Nanobody design against an archaeal metal-dependent transcriptional regulator

The target was a metal-dependent transcriptional regulator from Archaea. The binding site was largely helical, with hydrophobic patches set among charged side chains.

Target sequence: MTNPEKLHVEQKHKISTEMYLKIIFLLKEETGEDPKPVDVVKELGISKGSVSEMLKKLVDEGYIQYESYGKITLTDKGLEHAKNVVRKYLVIKHFLKDILKISPETVHDEACNLEHAFSDESIAKLNILLKLMEKGL

Starting nanobody: EVQLVESGGGLVQAGESLRLSCAASGSTLLIDSMGWYRQPPGKQREGVAAIDRYDDPDYAESVKGRFAISKANAKNTVYLQMNSLRPEDTAVYYCKVYRWLDSYWGQGTQVTVSS

Predicted structure:
């Protein structure tokens, strides 16, 4: 039986990990350049110390590494994780928007939050269900 | 920090069209979505339309087929084309921007549709 307080702490770290990896990925996609820690600080709007501490954890966990002039790159592990978060967003958004017909003020926020809550298995099964519904089966 | 400037509101007759714009400035690089809300007289604010970073639009049922949301490429400007306007579309229209962790509202622009 899982301790609720330990589960809460582990969930926060997972969400923070996914948020940082998504932001690092998106900054690269938007600018064509690998971001620096200052770019992450700017976009998150939190303290330099908090970003520095989290980036060190992401290096230690094998998700990112530092390159020349302090630029941050995603490792293969980090890149796959970031792309998976974006994929979950898209599948969940399709479900909320097109199946459940959720109002526009809610769809984007819920998809962003739920991308952290759905397992890979759940997303894969949801995506299969959505494809079957599109075919009318 | 994001600042939002709405424009394009005004007085029009029923059946006419109006185009709203909203320009975002400041920390705009990681905007996840932008959208429009409206507050009719004496009512609560309600969602109208939104568009995400993947250009996927979404609409309230009451405006589907009449309103179209779009954004300028490589820009943080969103437009709301409002066609076949009705008196019940009368409201203050607010732009809203969702960034990854926070959101920002514009000051609003008045749209009044007379019969």
């Amino acid at each position: 039986m899982t301790n609720p307080e330990k589960l809460h702490v582990e969930q926060k770290h997972k969400i923070s990990t996914e948020m940082y990896l998504k932001i690092i990925f998106l900054l690269k996609e938007e600018t064509g350049e690998d971001p620096k820690p200052v770019d992450v600080v700017k976009e998150l709007g939190i303290s330099k110390g908090s970003v520095s501490e989290m980036l060190k954890k992401l290096v230690d966990e094998g998700y990112i590494q530092y390159e020349s002039y302090g630029k941050i790159t995603l490792t293969d592990k980090g890149l796959e994780h970031a792309k998976n978060v974006v994929r979950k967003y898209l599948v969940i958004k399709h479900f909320l928007k097109d199946i459940l017909k959720i109002s526009p003020e809610t769809v984007h926020d819920e998809a962003c939050n739920l991308e952290h809550a759905f397992s890979d298995e759940s997303i894969a099964k949801l995506n299969i269900l959505l494809k079957l519904m599109e075919k009318g089966l | 920090e994001v600042q939002l400037v709405e424009s394009g509101g005004g007085l029009v007759q029923a059946g006419e069209s109006l185009r709203l714009s909203c320009a975002a400035s400041g920390s705009t690089l990681l905007i996840d979505s932008m959208g429009w809300y409206r507050q009719p007289p004496g009512k609560q604010r309600e969602g109208v339309a939104a568009i995400d970073r993947y250009d996927d639009p979404d609409y309230a049922e009451s405006v589907k087929g009449r309103f179209a949301i779009s954004k300028a490429n490589a820009k943080n400007t969103v437009y709301l084309q409002m066609n076949s306007l009705r008196p019940e579309d009368t409201a203050v229209y607010y732009c809203k921007v969702y960034r990854w962790l926070d959101s920002y509202w514009g000051q609003g622009t008045q749209v009044t549709v007379s019969s």

Nothing was measured experimentally; all structures and binding effects were computational predictions. Residues were numbered sequentially along each chain, without an antibody numbering scheme.

At the start, the binder's CDR1 lay against target Ile23, Leu26 and Leu27, while CDR2 formed salt bridges with target Glu30, Lys93 and Lys97. CDR3 covered target Met19 and reached the acidic Glu43 and Asp109. Each design was made from the best design so far and compared with it.

1. Leucine in place of Ser33, in CDR1, weakened predicted binding. The serine had rested against target His108. Leucine added bulk and removed a hydroxyl, but the design could not be placed reliably on the target, so it was unclear whether either change was responsible.

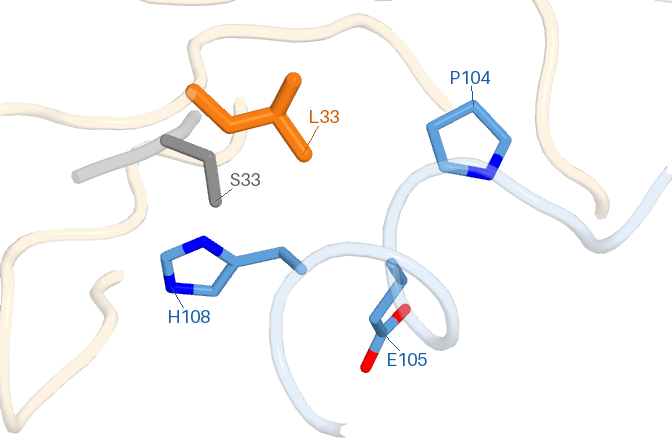
Leucine in place of Ser33 near target Pro104, Glu105 and His108, with the old side chain gray, the new one orange and target residues blue. Dashes in these pictures mark polar contacts in a single prediction; the description keeps to bonds found in a majority of the models.

2. This design combined isoleucine in place of Leu30, tryptophan in place of Tyr54 and glutamine in place of Asp58, and predicted affinity decreased. Leu30 in CDR1 had nestled among target Ile23, Leu26, Leu27 and Glu43. In CDR2, Tyr54 had touched target Leu90, and Asp58 target Lys97 and Pro104. Branching, ring size and charge all changed at once, and no dependable pose emerged, so no single swap could be blamed.

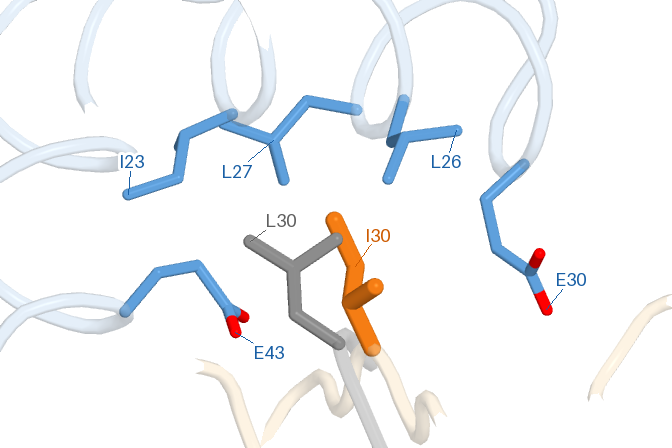
Isoleucine in place of Leu30, with target Ile23, Leu26, Leu27, Glu30 and Glu43.

3. With lysine in place of Trp100, in CDR3, predicted binding was weaker. The indole had spread across target Met19, Lys22, Ile23, Glu115 and His116. A slender, charged chain would cover that partly hydrophobic surface poorly, which may have mattered with the rest of the binder unchanged, although the lysine's position was uncertain.

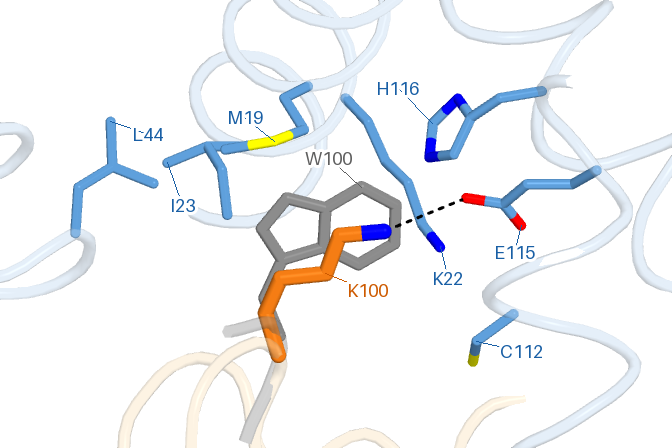
Lysine in place of Trp100, with target Met19, Lys22, Ile23, Glu115 and His116.

4. Tryptophan in place of Arg99, also in CDR3, decreased predicted affinity. The arginine had lain along target Glu43, pairing with its carboxylate and hydrogen bonding to its backbone. The new contacts could not be established, but a bulky, neutral indole could not have supplied the salt bridge.

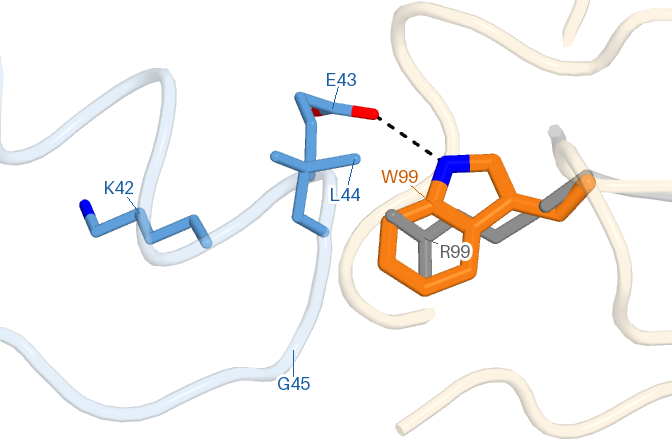
Tryptophan in place of Arg99, beside target Lys42, Glu43, Leu44 and Gly45.

5. Putting glycine in place of Asp32 gave weaker predicted binding. This CDR1 aspartate had only grazed target Cys112, so its contacts did little to explain the result, and the new pose was unreliable. The side chain may have helped hold the loop in shape.

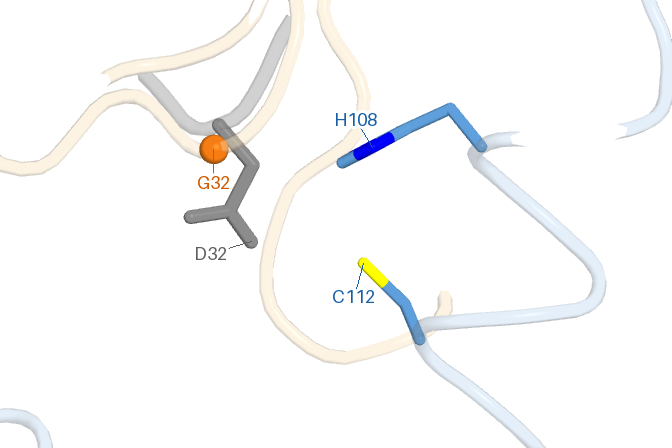
Glycine in place of Asp32, near target His108 and Cys112.

6. With leucine in place of Arg99, predicted affinity decreased. Leucine's side chain could offer target Glu43 neither the charge nor the hydrogen bond that arginine had provided. Losing a polar partner for that glutamate was a plausible cause, though there was no trustworthy pose to check it against.

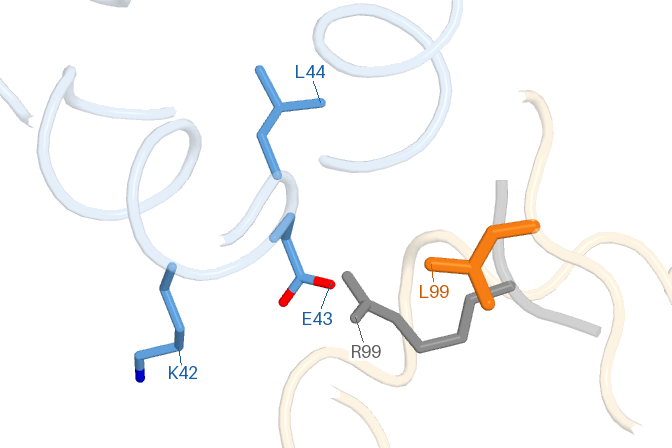
Leucine in place of Arg99, beside target Lys42, Glu43 and Leu44.

7. Histidine in place of Arg99 strengthened predicted binding, and this became the best design so far. Histidine gave up the salt bridge but still hydrogen bonded to target Glu43. Elsewhere, binder Asp32 and Tyr98 settled against target Cys112, and Tyr98 gained a hydrogen bond to target Asn113, while binder Leu29 and Leu101 lost touch with target Thr31 and Leu44, respectively. Set beside tryptophan and leucine, this suggested that a compact polar ring could satisfy Glu43 while letting neighboring residues sit more favorably than the long arginine had.

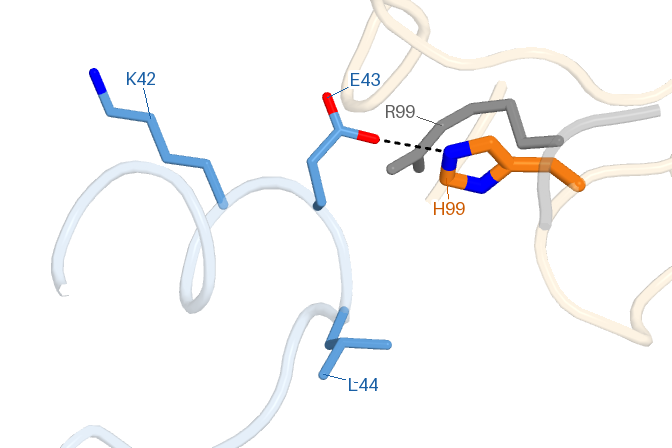
Histidine in place of Arg99, beside target Lys42, Glu43 and Leu44.

8. With His99 carried forward, valine in place of Asp32 made predicted binding much weaker. The aspartate had by now been resting on target Cys112; where the valine sat was uncertain. Since glycine had also fared poorly, the position seemed to favor aspartate's polarity or its influence on the loop.

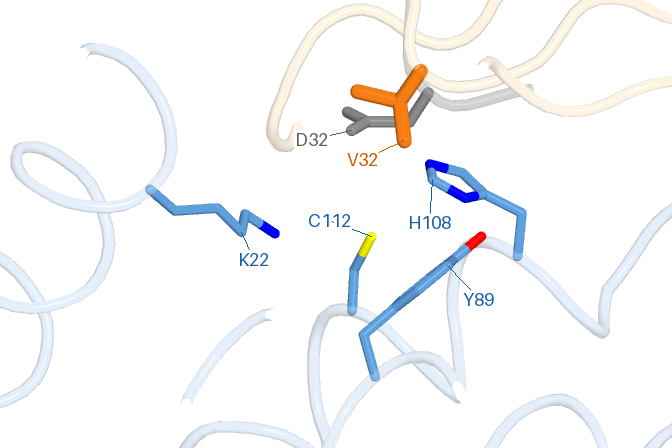
Valine in place of Asp32, with target Lys22, Tyr89, His108 and Cys112.

9. Tyrosine in place of Asp58 sharply decreased predicted affinity. The aspartate had contacted target Lys97 and Pro104, and the swap exchanged a negative charge near that lysine for a large neutral ring. Perhaps the interface as it then stood could not accommodate the ring, but no convincing pose was available to show this.

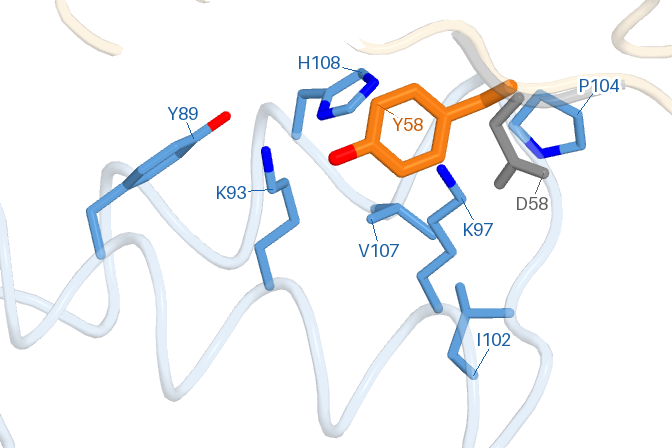
Tyrosine in place of Asp58, laid onto the earlier design's pose, with target Lys93, Lys97, Pro104 and Val107.

10. With glutamate in place of Tyr98, predicted binding was far weaker. This CDR3 tyrosine had leaned on target Asp109 and Cys112 and hydrogen bonded to Asn113. The swap removed the ring and would have brought a carboxylate near target Glu105 and Asp109. Repulsion was a reasonable inference, although the binder's placement was unresolved.

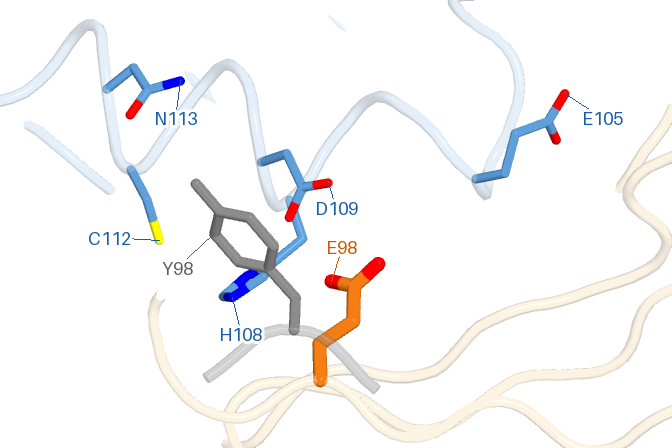
Glutamate in place of Tyr98, with target Glu105, Asp109, Cys112 and Asn113.

11. Tyrosine in place of Asp58 came together with arginine in place of Tyr98 and arginine in place of Trp100. Predicted affinity increased, and all three swaps were kept. The pose shifted, with Tyr58 retaining the aspartate's contacts to target Lys97 and Pro104 and also reaching Val107. Arg98 traded the tyrosine's packing and hydrogen bond for a salt bridge to target Asp109. Arg100 merely brushed target Glu43 and Leu44, whereas the tryptophan had covered Met19, Lys22 and Ile23 and hydrogen bonded to Glu43. In CDR1, Asp32 moved from target Cys112 to His108, Ser33 left His108, and Leu30 left target Ile23. Added positive charge may have suited this acidic surface, and the shift may have made room for Tyr58, which had been so costly alone. The gain could be assigned only to the combination.

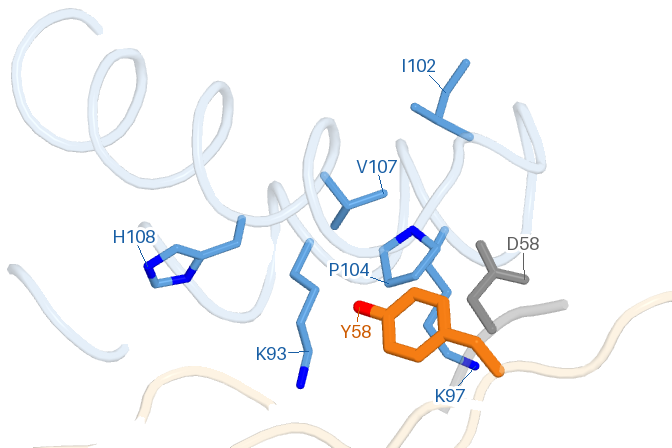
Tyrosine in place of Asp58, with target Lys93, Lys97, Pro104 and Val107.

12. Valine in place of Arg53, in CDR2, caused a large decrease in predicted affinity. The arginine had formed a salt bridge with target Glu30. The binder now adopted a different pose, with the valine against target Arg87, suggesting that the charge pair had helped fix its orientation in a way a short hydrocarbon could not.

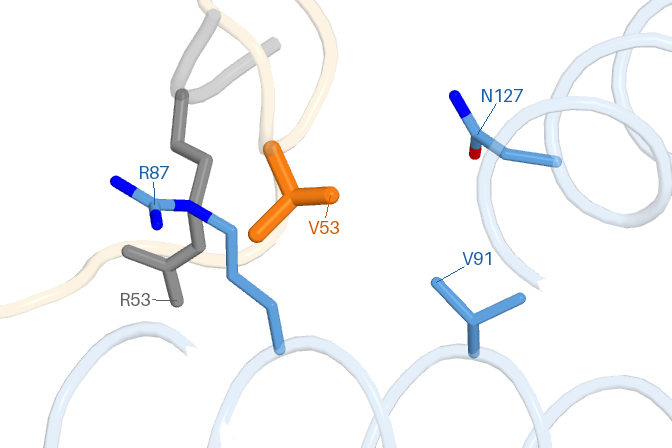
Valine in place of Arg53, with the old binder laid onto the new pose, near target Arg87, Val91 and Asn127.

13. Serine in place of Leu30, phenylalanine in place of Tyr54 and aspartate in place of Pro57 together left predicted binding much weaker. Leu30 had contacted target Leu26, Leu27, Glu30 and Glu43, and Tyr54 had lain against target Val86, Tyr89 and Leu90. The backbones of Leu30 and Pro57 had hydrogen bonded to target Glu43 and Lys97, respectively. Lost hydrophobic bulk, a missing hydroxyl or a looser CDR2 could each have contributed; the new arrangement was too uncertain to interpret.

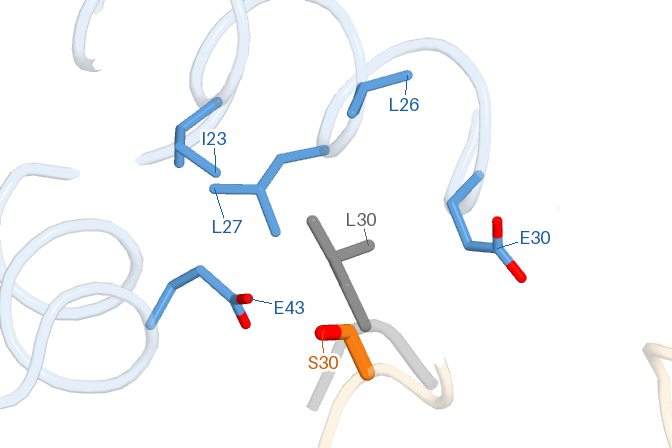
Serine in place of Leu30, laid onto the earlier design's pose, with target Leu26, Leu27, Glu30 and Glu43.

14. With methionine in place of Tyr54, predicted affinity decreased steeply. The tyrosine had presented a broad, rigid face to the hydrophobic patch of target Val86, Tyr89 and Leu90. Methionine, though hydrophobic, probably made a poor substitute for that shape, but its own contacts could not be determined.

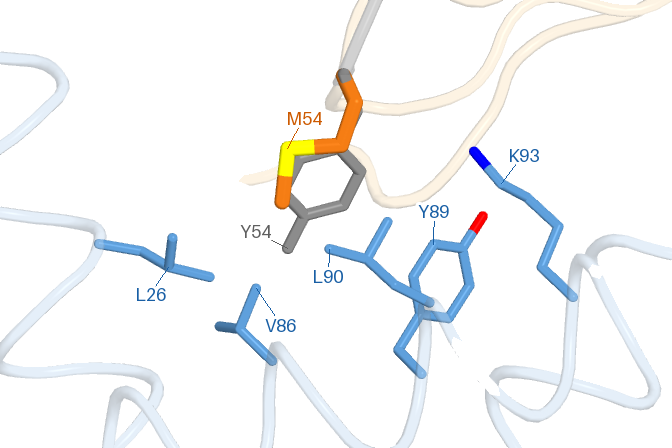
Methionine in place of Tyr54, with target Val86, Tyr89 and Leu90.

15. Leucine in place of Ser33 was tried again, now in the best design so far. Predicted binding was stronger, and the swap was kept. The serine had no longer held any steady contact, whereas leucine reached target Pro104 and Glu105. Binder Lys96 and Arg98 also came to rest against Glu105. The same swap had hurt the starting design, so the intervening shift in pose had probably opened a space that leucine could fill.

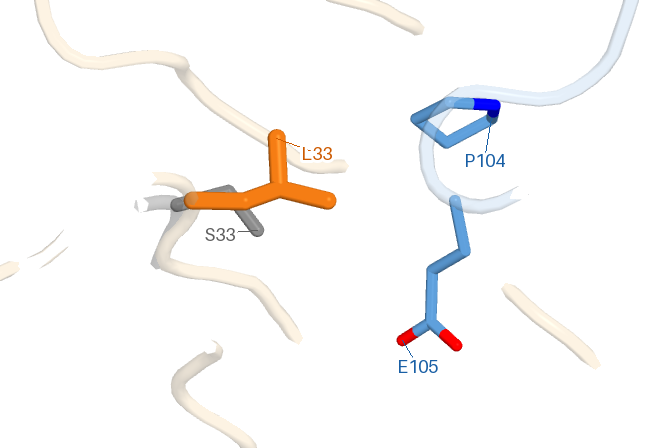
Leucine in place of Ser33, beside target Pro104 and Glu105.

16. Tryptophan in place of Arg98 greatly weakened predicted binding. The indole still lay against target Glu105, but arginine's salt bridges to Glu105 and Asp109 were gone, as was the packing of binder Lys96 against Glu105. A new hydrogen bond from binder Asp32 to target His108 and contact between binder Leu101 and target Leu44 did not compensate. Together with the earlier glutamate swap, this pointed to a preference for positive charge here.

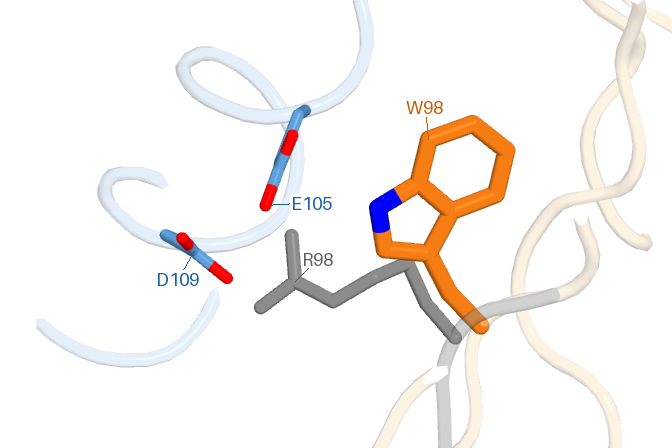
Tryptophan in place of Arg98, beside target Glu105 and Asp109.

17. This design had methionine in place of Leu33, glutamate in place of Asp52 and phenylalanine in place of Tyr58. Predicted affinity decreased greatly. Leu33 had touched target Pro104 and Glu105, Asp52 had formed a salt bridge with target Lys93, and Tyr58 had rested on target Lys97 and Pro104. Each swap was conservative, hinting that exact length, shape or a hydroxyl mattered, but with simultaneous changes and no credible pose, the cause remained open.

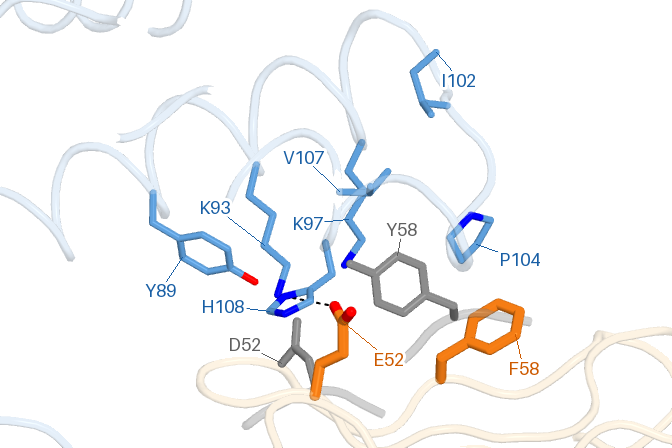
Phenylalanine in place of Tyr58 and glutamate in place of Asp52, with target Lys93, Lys97 and Pro104.

The best design overall was design 15, which carried Leu33, Tyr58, Arg98, His99 and Arg100. Its predicted binding was far stronger than that of the starting nanobody, and its interface was modelled with confidence.

Final sequence: EVQLVESGGGLVQAGESLRLSCAASGSTLLIDLMGWYRQPPGKQREGVAAIDRYDDPYYAESVKGRFAISKANAKNTVYLQMNSLRPEDTAVYYCKVRHRLDSYWGQGTQVTVSS

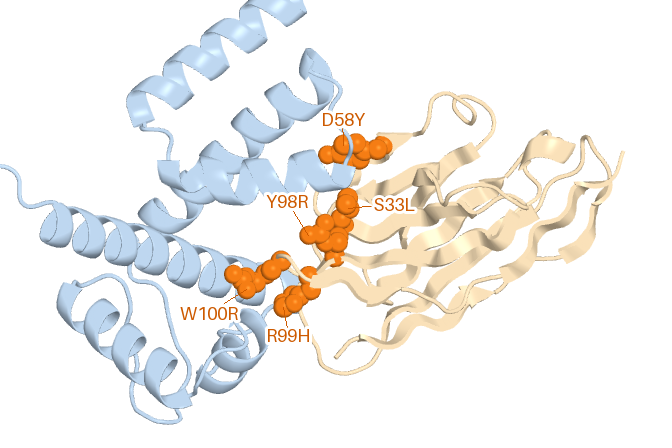
The whole final complex, with the target pale blue, the binder pale orange and the side chains that differ from the start as orange spheres.

Against this target, the predictions favored matched charges: binder Lys96 and Arg98 at the acidic patch of target Glu105 and Asp109, binder Arg53 at target Glu30, and binder Asp52 and Asp56 at target Lys93. Target Glu43 was best served by a compact hydrogen bonding partner, His99. They also favored well-fitted hydrophobic contacts, with binder Leu30 on target Leu26 and Leu27, the ring of Tyr54 on target Tyr89 and Leu90, and Leu33 and Tyr58 around target Pro104.

The predictions argued against an acid or tryptophan at binder position 98, large hydrophobic side chains at 99, and giving up Asp32, the charge of Arg53 or the ring of Tyr54. Context mattered as well: Leu33 helped only in the shifted pose, and Tyr58 was favored only alongside Arg98 and Arg100, so neither should be transplanted alone.